# A helical minibinder against a mycobacterial MPT63-like protein

## The starting interface

The starting design is an 86-residue minibinder that rests mainly through its third and fourth helices on an MPT63-like domain-containing protein from Mycobacteriaceae. All structures and effects described here are computed predictions, and none has been confirmed by experiment.

Target sequence: MDLRKAAVSAAESLATTVAGVFTPAPASAYPTMSTFGSEQPLCSADGTVGTEWSVSDPQPSDDAMPFPVTGWLWKVVATVTAVHGVTTPIVSDFSARAADGQNYPALDKAPSPPALNPSPLRQGGSATGAVYFDVVGPPPTSVVYNNGVQDLLIWS

Starting binder sequence: SIIREEAERRREELRRLARELGYSEEEFERALEEVVRRMEALAESPDFEDEVLDFLGYMAARARGKRGRVLARFAEELFNRWLESQ

Modelled complex:
């Protein structure tokens, strides 16, 4: 895509210094892939915000929701750590994804607890909680963290 | 202010991101100004750090869709730059 191609070609010599909060390192560095349970970092080019995420295998859930669920409720258990600077968890950055490419956005109104607390974390702070999905199609095989621009982290 | 100075320093980067997410120029300018104005007002408080953390939490809890997520990230980035300047 034009933006990913431009990021690779235009920023190769300056890649790590230009990425800000909303513009991570050039597209050739993202998304990073790992197995469920593994920690994956998010870093800005200048190191002012550093965040680590991990998520468990997605599984069906019978947790009660205060709103109707159209398909089947699924969840992961996510852990976030503010490694450098303040990190504010944004649950809606997560999606579960099926093998056929169907995308199930995170449900951002689930009660906390047990849902991940969205409160900001000071440096060194950590939070663990559930992230829920309304699975209206095939079961998810991966979980994706997307910053609103591009996929950054994928667990499978 | 340091907050406004950082916003100006990052303006073109943030504008580019907002455009990719479907903001008009007018929507971008309003969103950035609102974040800067709120943080500058909070900076006059002796409880600034706690009040900005509450503001960040409020925005993150309501970050629905691409636009809300961008605003929450704008505020977080500006606050982290302010922290570094202290």

Residues belong to the binder unless marked as the target's. On helix 4, Arg69 and Arg73 form salt bridges with target Asp93, while Glu76 and Asn80 hydrogen bond to the backbone of target Thr88 and Val86, respectively. On helix 3, Glu49 and Asp50 pair with target Arg122. Arg64, in the connecting loop, pairs with target Asp108, and Leu17 on helix 1 leans against target Phe22.

Each variant is built on, and compared with, the best design so far, called the baseline.

## Helix 4 and the helix 1 flank

With Arg69 to Glu, Ala72 to Ser and Phe74 to Asp, the variant is predicted to bind far more weakly than the baseline. No reliable placement on the target emerges. Arg69 pairs with target Asp93, so a glutamate there plausibly turns attraction into repulsion. Ala72 and Phe74 have little or no target contact, although replacing an aromatic ring with an acid could disturb the binder's fold.

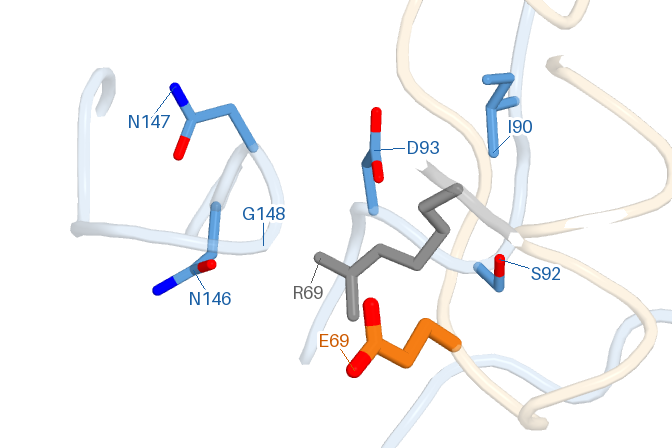
Arg69 to Glu near target Ser92, Asp93 and Asn146, with the old side chain in gray, the new one in orange and target residues in blue. Only one of the repeated predictions is pictured each time, with dashes for its possible hydrogen bonds; the description keeps to bonds found in a majority of the models.

The swaps Leu21 to Phe and Glu49 to Gln reduce predicted affinity. Leu21 on helix 1 grazes target Gly148 and Val149, whereas the phenylalanine finds no lasting partner, and neutral Gln49 gives up the salt bridge to target Arg122. The binder shifts, gaining contact with target Leu14, Val18 and Ser92 but losing packing by its own Leu17 and Leu53. The missing charge pair may contribute to the decline.

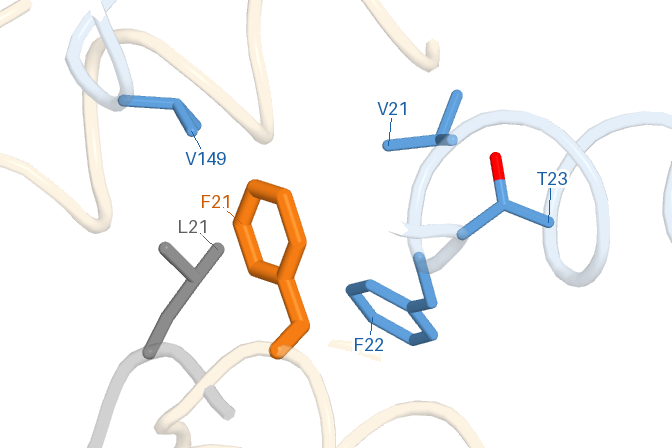
Leu21 to Phe, with target Val21, Phe22, Thr23 and Val149.

For the modelled complex, Ala72 to Gln with Glu77 to Asp is an affinity-reducing change. In the baseline, Ala72 just reaches target Ile90 and Glu77 lies against target Val21. The variant's position is uncertain, so crowding at 72 and shorter reach at 77 are only possible explanations.

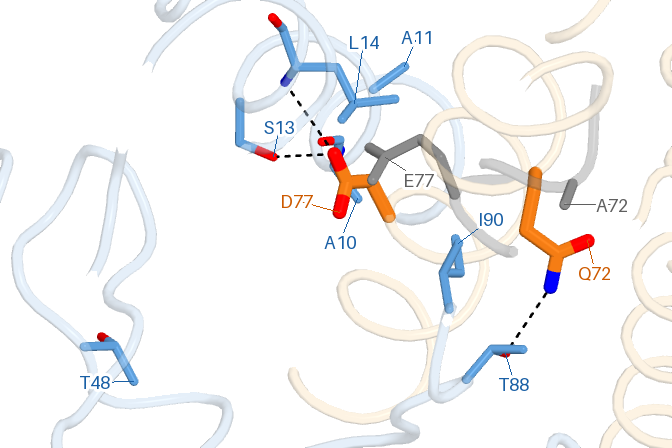
Glu77 to Asp and Ala72 to Gln, with target Leu14, Thr48, Thr88 and Ile90.

For Leu17 to Lys, Ala61 to Ile and Asn80 to Leu, the affinity prediction is a large decline from the baseline. The complex has no dependable arrangement. A leucine side chain cannot hydrogen bond to the backbone of target Val86 as asparagine can, and Lys17 puts a charge where leucine meets target Phe22. Either could be costly, as could added bulk at position 61, which has no stable target contact in the baseline.

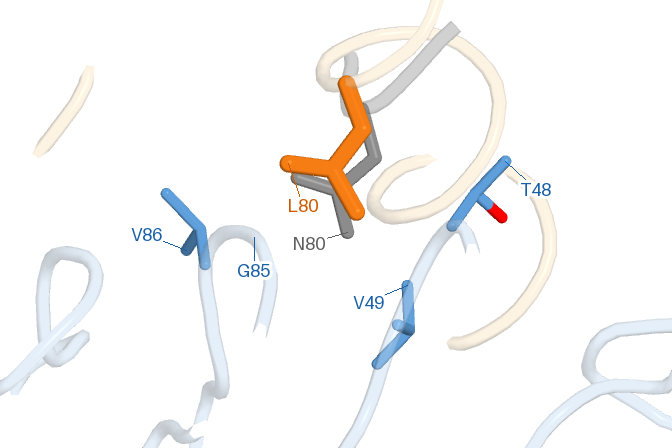
Asn80 to Leu beside target Thr48, Val49, Gly85 and Val86.

If Arg10 to Gln and Glu13 to Leu are introduced, the variant is expected to outperform the baseline as a binder. Both sit on helix 1, where position 10 has no steady partner before or after. Glu13 only brushes target Val18, but Leu13 settles against target Ala45 and Asp46, where an uncharged side chain probably fits better than an acid. The binder moves, shedding contacts made by Leu17, Leu53 and Glu77. Both swaps enter the baseline.

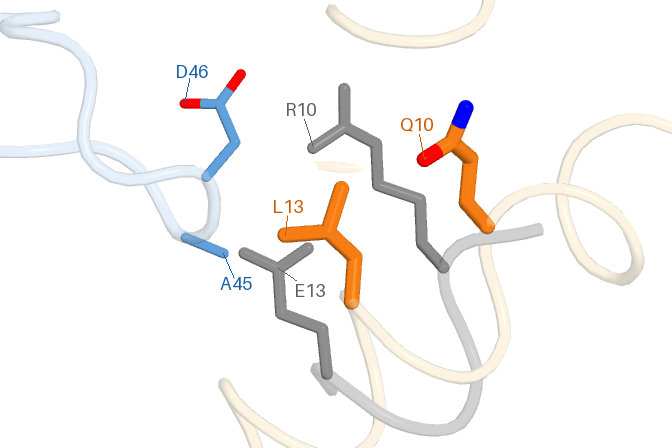
Glu13 to Leu and Arg10 to Gln, with target Ala45 and Asp46.

## Around target Thr88 and Asp93

The Glu76 to Gln and Arg81 to Ile swaps lower computed affinity. Gln76 keeps the hydrogen bonds to target Thr88, as an amide can, but Ile81 trades a salt bridge with target Asp46 for a glancing contact with target Leu14. That loss is a plausible cause, though the binder also shifts and neither swap is tested alone.

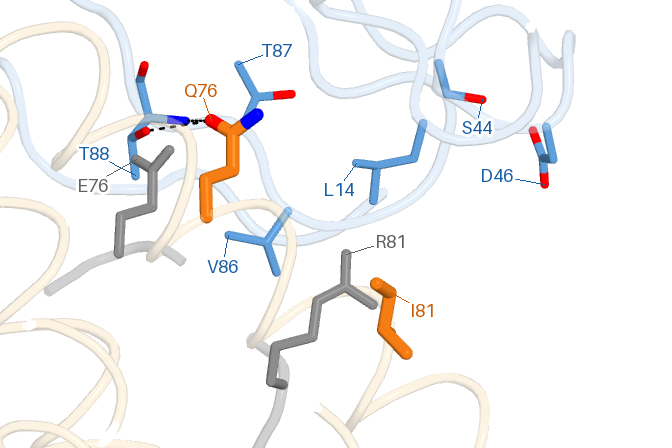
Glu76 to Gln and Arg81 to Ile, with target Leu14, Asp46, Thr87 and Thr88.

In the modelled complex, combining Gly22 to Phe, Ala60 to Tyr and Arg69 to His reduces affinity. Tyr60 extends its position's contact from target Thr88 to include target Ile90, while Phe22, in a binder loop, finds no stable partner. The shorter, mostly neutral His69 touches target Ile90 but loses the salt bridge to target Asp93. In the shifted complex, positions 63 and 69 both lose hydrogen bonds to target Ser92, suggesting that extra packing does not make up for these polar links.

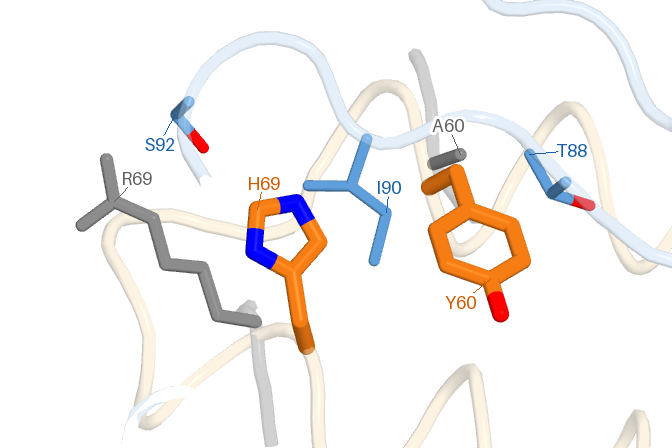
Arg69 to His and Ala60 to Tyr, with target Thr88, Ile90 and Ser92.

For Arg73 to Ile with Leu83 to Tyr, predicted affinity declines from the baseline. Arg73 lies along target Ile90, pairs with target Asp93 and hydrogen bonds to target Tyr145 and the backbone of target Thr88. Isoleucine, lacking both the length and the charged tip, retains none of this. Tyr83 loses only a faint contact with target Val86, so position 73 is the likelier cause.

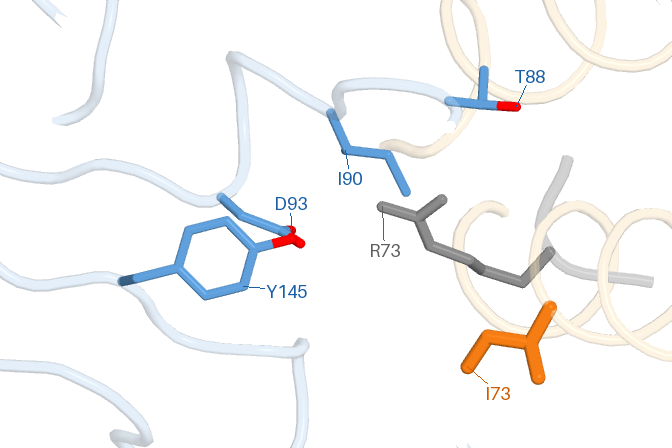
Arg73 to Ile, with target Thr88, Ile90, Asp93 and Tyr145.

## Position 21 and the interface rim

With Leu21 to Arg, Leu56 to Tyr and Arg73 to Pro, the baseline is expected to remain by far the better binder. The variant cannot be placed with confidence. Proline removes the Arg73 side-chain network and probably distorts helix 4. Tyr56 may also crowd target Val86, Thr88 and Pro120, and Arg21 replaces a leucine resting on target Asn147.

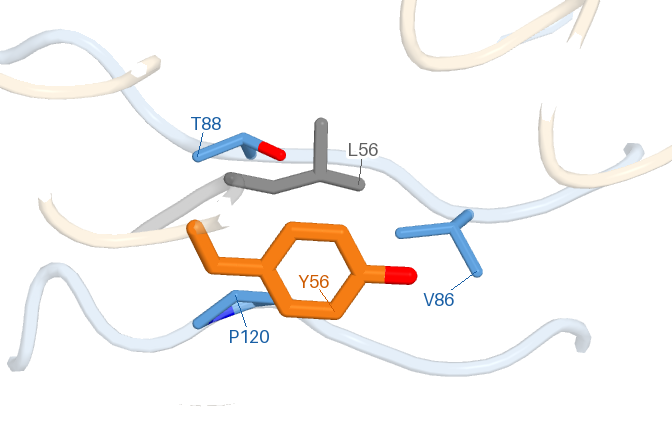
Leu56 to Tyr, with target Val86, Thr88 and Pro120.

The swaps Leu21 to Asp and Phe48 to Leu greatly enhance predicted affinity. Direct contacts do not explain this, since position 21 leaves target Asn147 and neither new side chain steadily touches the target. The binder resettles: Leu53 moves from target Val86 and Arg122 to target Pro120, Ala61 meets target Pro118, and Lys66 meets target Gly148. The benefit may therefore come indirectly, through how the helices sit. Both swaps are carried forward.

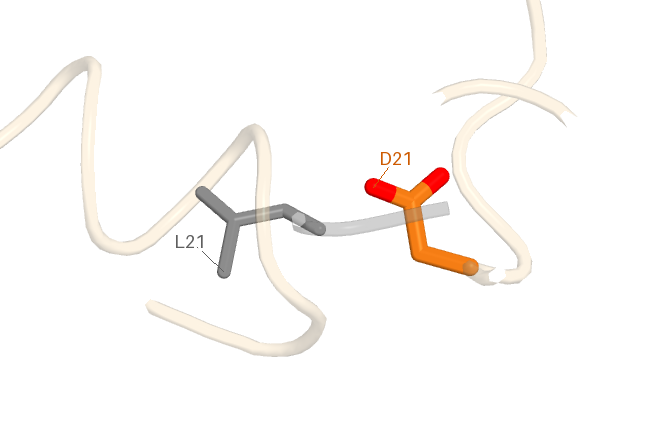
Leu21 to Asp, with no target residue near enough to be drawn.

## Along the target strand at Val86

For the complex as modelled, Leu17 to Arg, Glu76 to Pro and Asn80 to Glu together are strongly affinity-reducing. No well-defined binding position remains. In the baseline, Glu76 hydrogen bonds to target Thr87 and Thr88, and Asn80 nestles among target Thr48, Val49 and Val86. Proline cannot reproduce those bonds and may bend the helix, while glutamate lacks asparagine's side-chain hydrogen bond donor. Leu17 only skims target Gly148 and Val149.

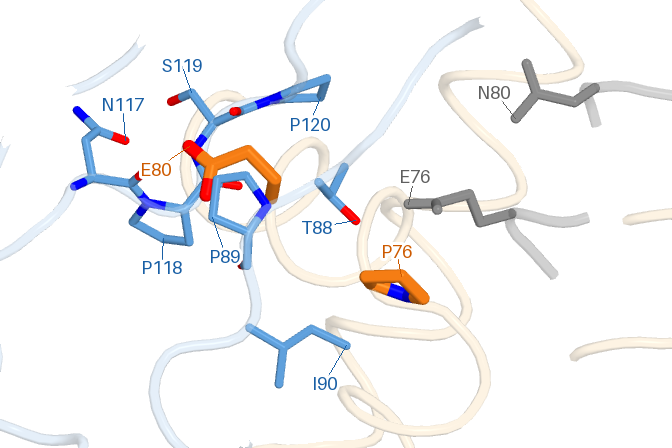
Glu76 to Pro and Asn80 to Glu, with target Thr88, Ile90, Pro118 and Pro120.

For Gly57 to Val, Asn80 to Thr and Arg81 to Met, computed affinity falls far below the baseline. The variant's placement is unresolved. Threonine may be too short to reach the backbone of target Val86, and methionine cannot form the salt bridge to target Asp46. Valine also adds bulk where Gly57 approaches target Thr88, Pro118 and Pro120.

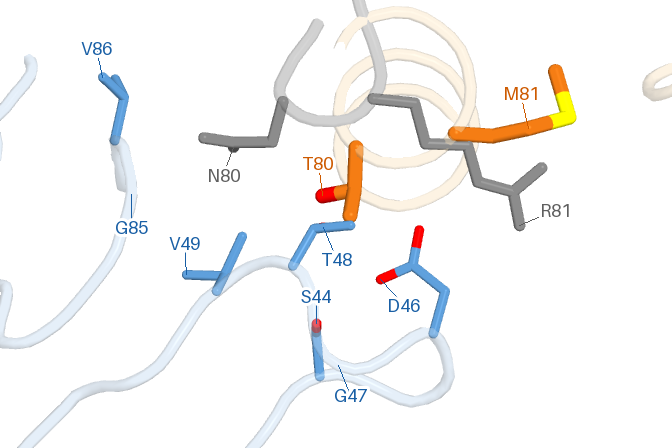
Asn80 to Thr and Arg81 to Met, with target Asp46, Thr48, Val49 and Val86.

If Arg64 to Glu and Asn80 to Met are made, the baseline is predicted to bind much better than the variant. No trustworthy arrangement is found. Glu64 would face the like charge of target Asp108, although target Lys109 is also close, and the methionine side chain offers no donor for the backbone of target Val86. The two effects cannot be separated.

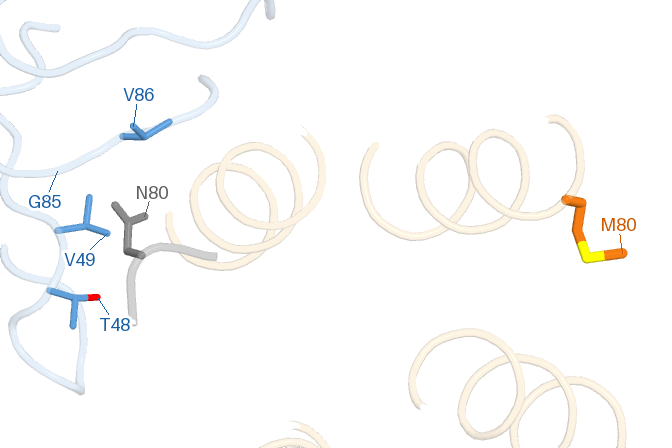
Asn80 to Met, with target Thr48, Val49, Gly85 and Val86.

## Charged contacts around the connecting loop

The Arg64 to Met and Glu76 to Lys swaps sharply reduce predicted affinity. The binder docks differently. Met64 leaves target Asp108 for a patch that includes target Leu42, Val49 and Leu152, while Lys76 leaves target Thr87 and Thr88 for target Phe22. These new contacts appear to be a poor substitute for the salt bridge and strand hydrogen bonds.

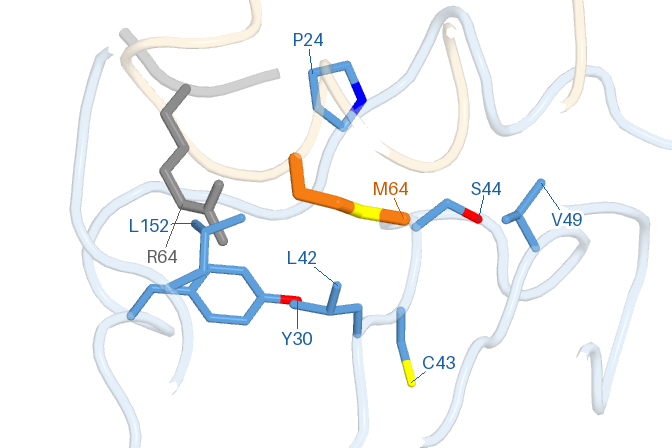
Arg64 to Met, with target Leu42, Cys43, Ser44, Val49 and Leu152.

In the modelled complex, the combination of Ala41 to Gly, Asp50 to Glu and Arg67 to Lys is affinity-enhancing. Glu50 keeps the salt bridge to target Arg122, perhaps more comfortably given its extra length, while positions 41 and 67 make no steady target contact. Elsewhere, Gln10 and Phe74 gain contact with target Phe22, and Arg69 loses a hydrogen bond to the backbone of target Ser92. No single swap can be credited, and all three join the baseline.

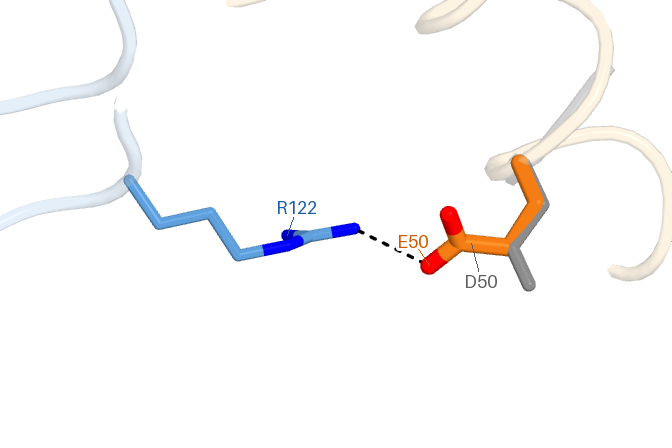
Asp50 to Glu, with target Arg122.

For Leu56 to Thr with Arg69 to Leu, the prediction is a large drop in affinity from the baseline. The variant has no clear position on the target. Leu56 makes only marginal contact with target Thr88, whereas Arg69 pairs with target Asp93 and hydrogen bonds to target Asn146. Losing the arginine is the likelier cause, in line with the glutamate and histidine variants, though threonine could also weaken helix 3.

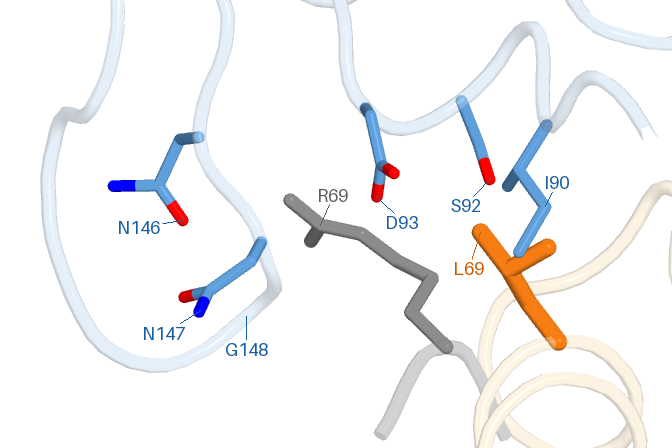
Arg69 to Leu, with target Ser92, Asp93 and Asn146.

## The interface as a whole

The best design carries Arg10 to Gln, Glu13 to Leu, Leu21 to Asp, Ala41 to Gly, Phe48 to Leu, Asp50 to Glu and Arg67 to Lys. It is predicted to bind far better than the starting design, with a confidently modelled interface.

Final binder sequence: SIIREEAERQRELLRRLAREDGYSEEEFERALEEVVRRMEGLAESPDLEEEVLDFLGYMAARARGKKGRVLARFAEELFNRWLESQ

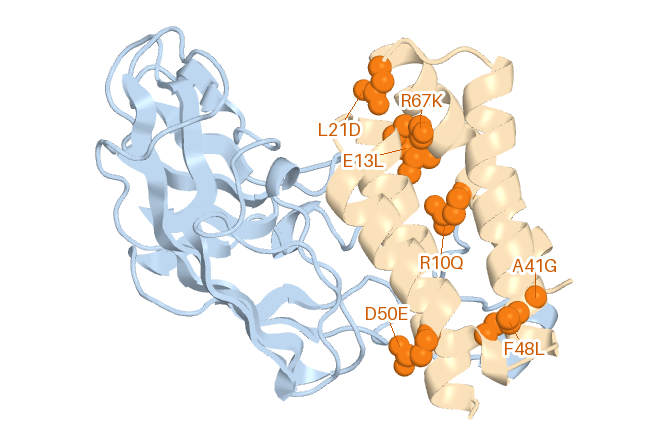
The whole final complex, with the target in pale blue, the binder in pale orange and side chains that differ from the start as orange spheres.

The predictions favor a polar face on helix 4: arginines at 69 and 73 for target Asp93, a hydrogen bonding glutamate at 76 for target Thr87 and Thr88, and asparagine at 80 for the backbone of target Val86. Around it they favor complementary charges, with acids at 49 and 50 for target Arg122, Arg64 for target Asp108 and Arg81 for target Asp46. In the best design, nonpolar contacts complete the surface, with Leu53 on target Pro120, Val70 and Phe74 on target Phe22, and Phe79 on target Val86.

Because every variant combines swaps, preferences at single positions remain inferences. The predictions disfavor replacing the interface arginines or Asn80, putting proline in helix 4, and enlarging the small residues at 57, 60, 61 and 72. All the predicted gains come from changes at the rim or away from the interface that leave the central polar residues in place.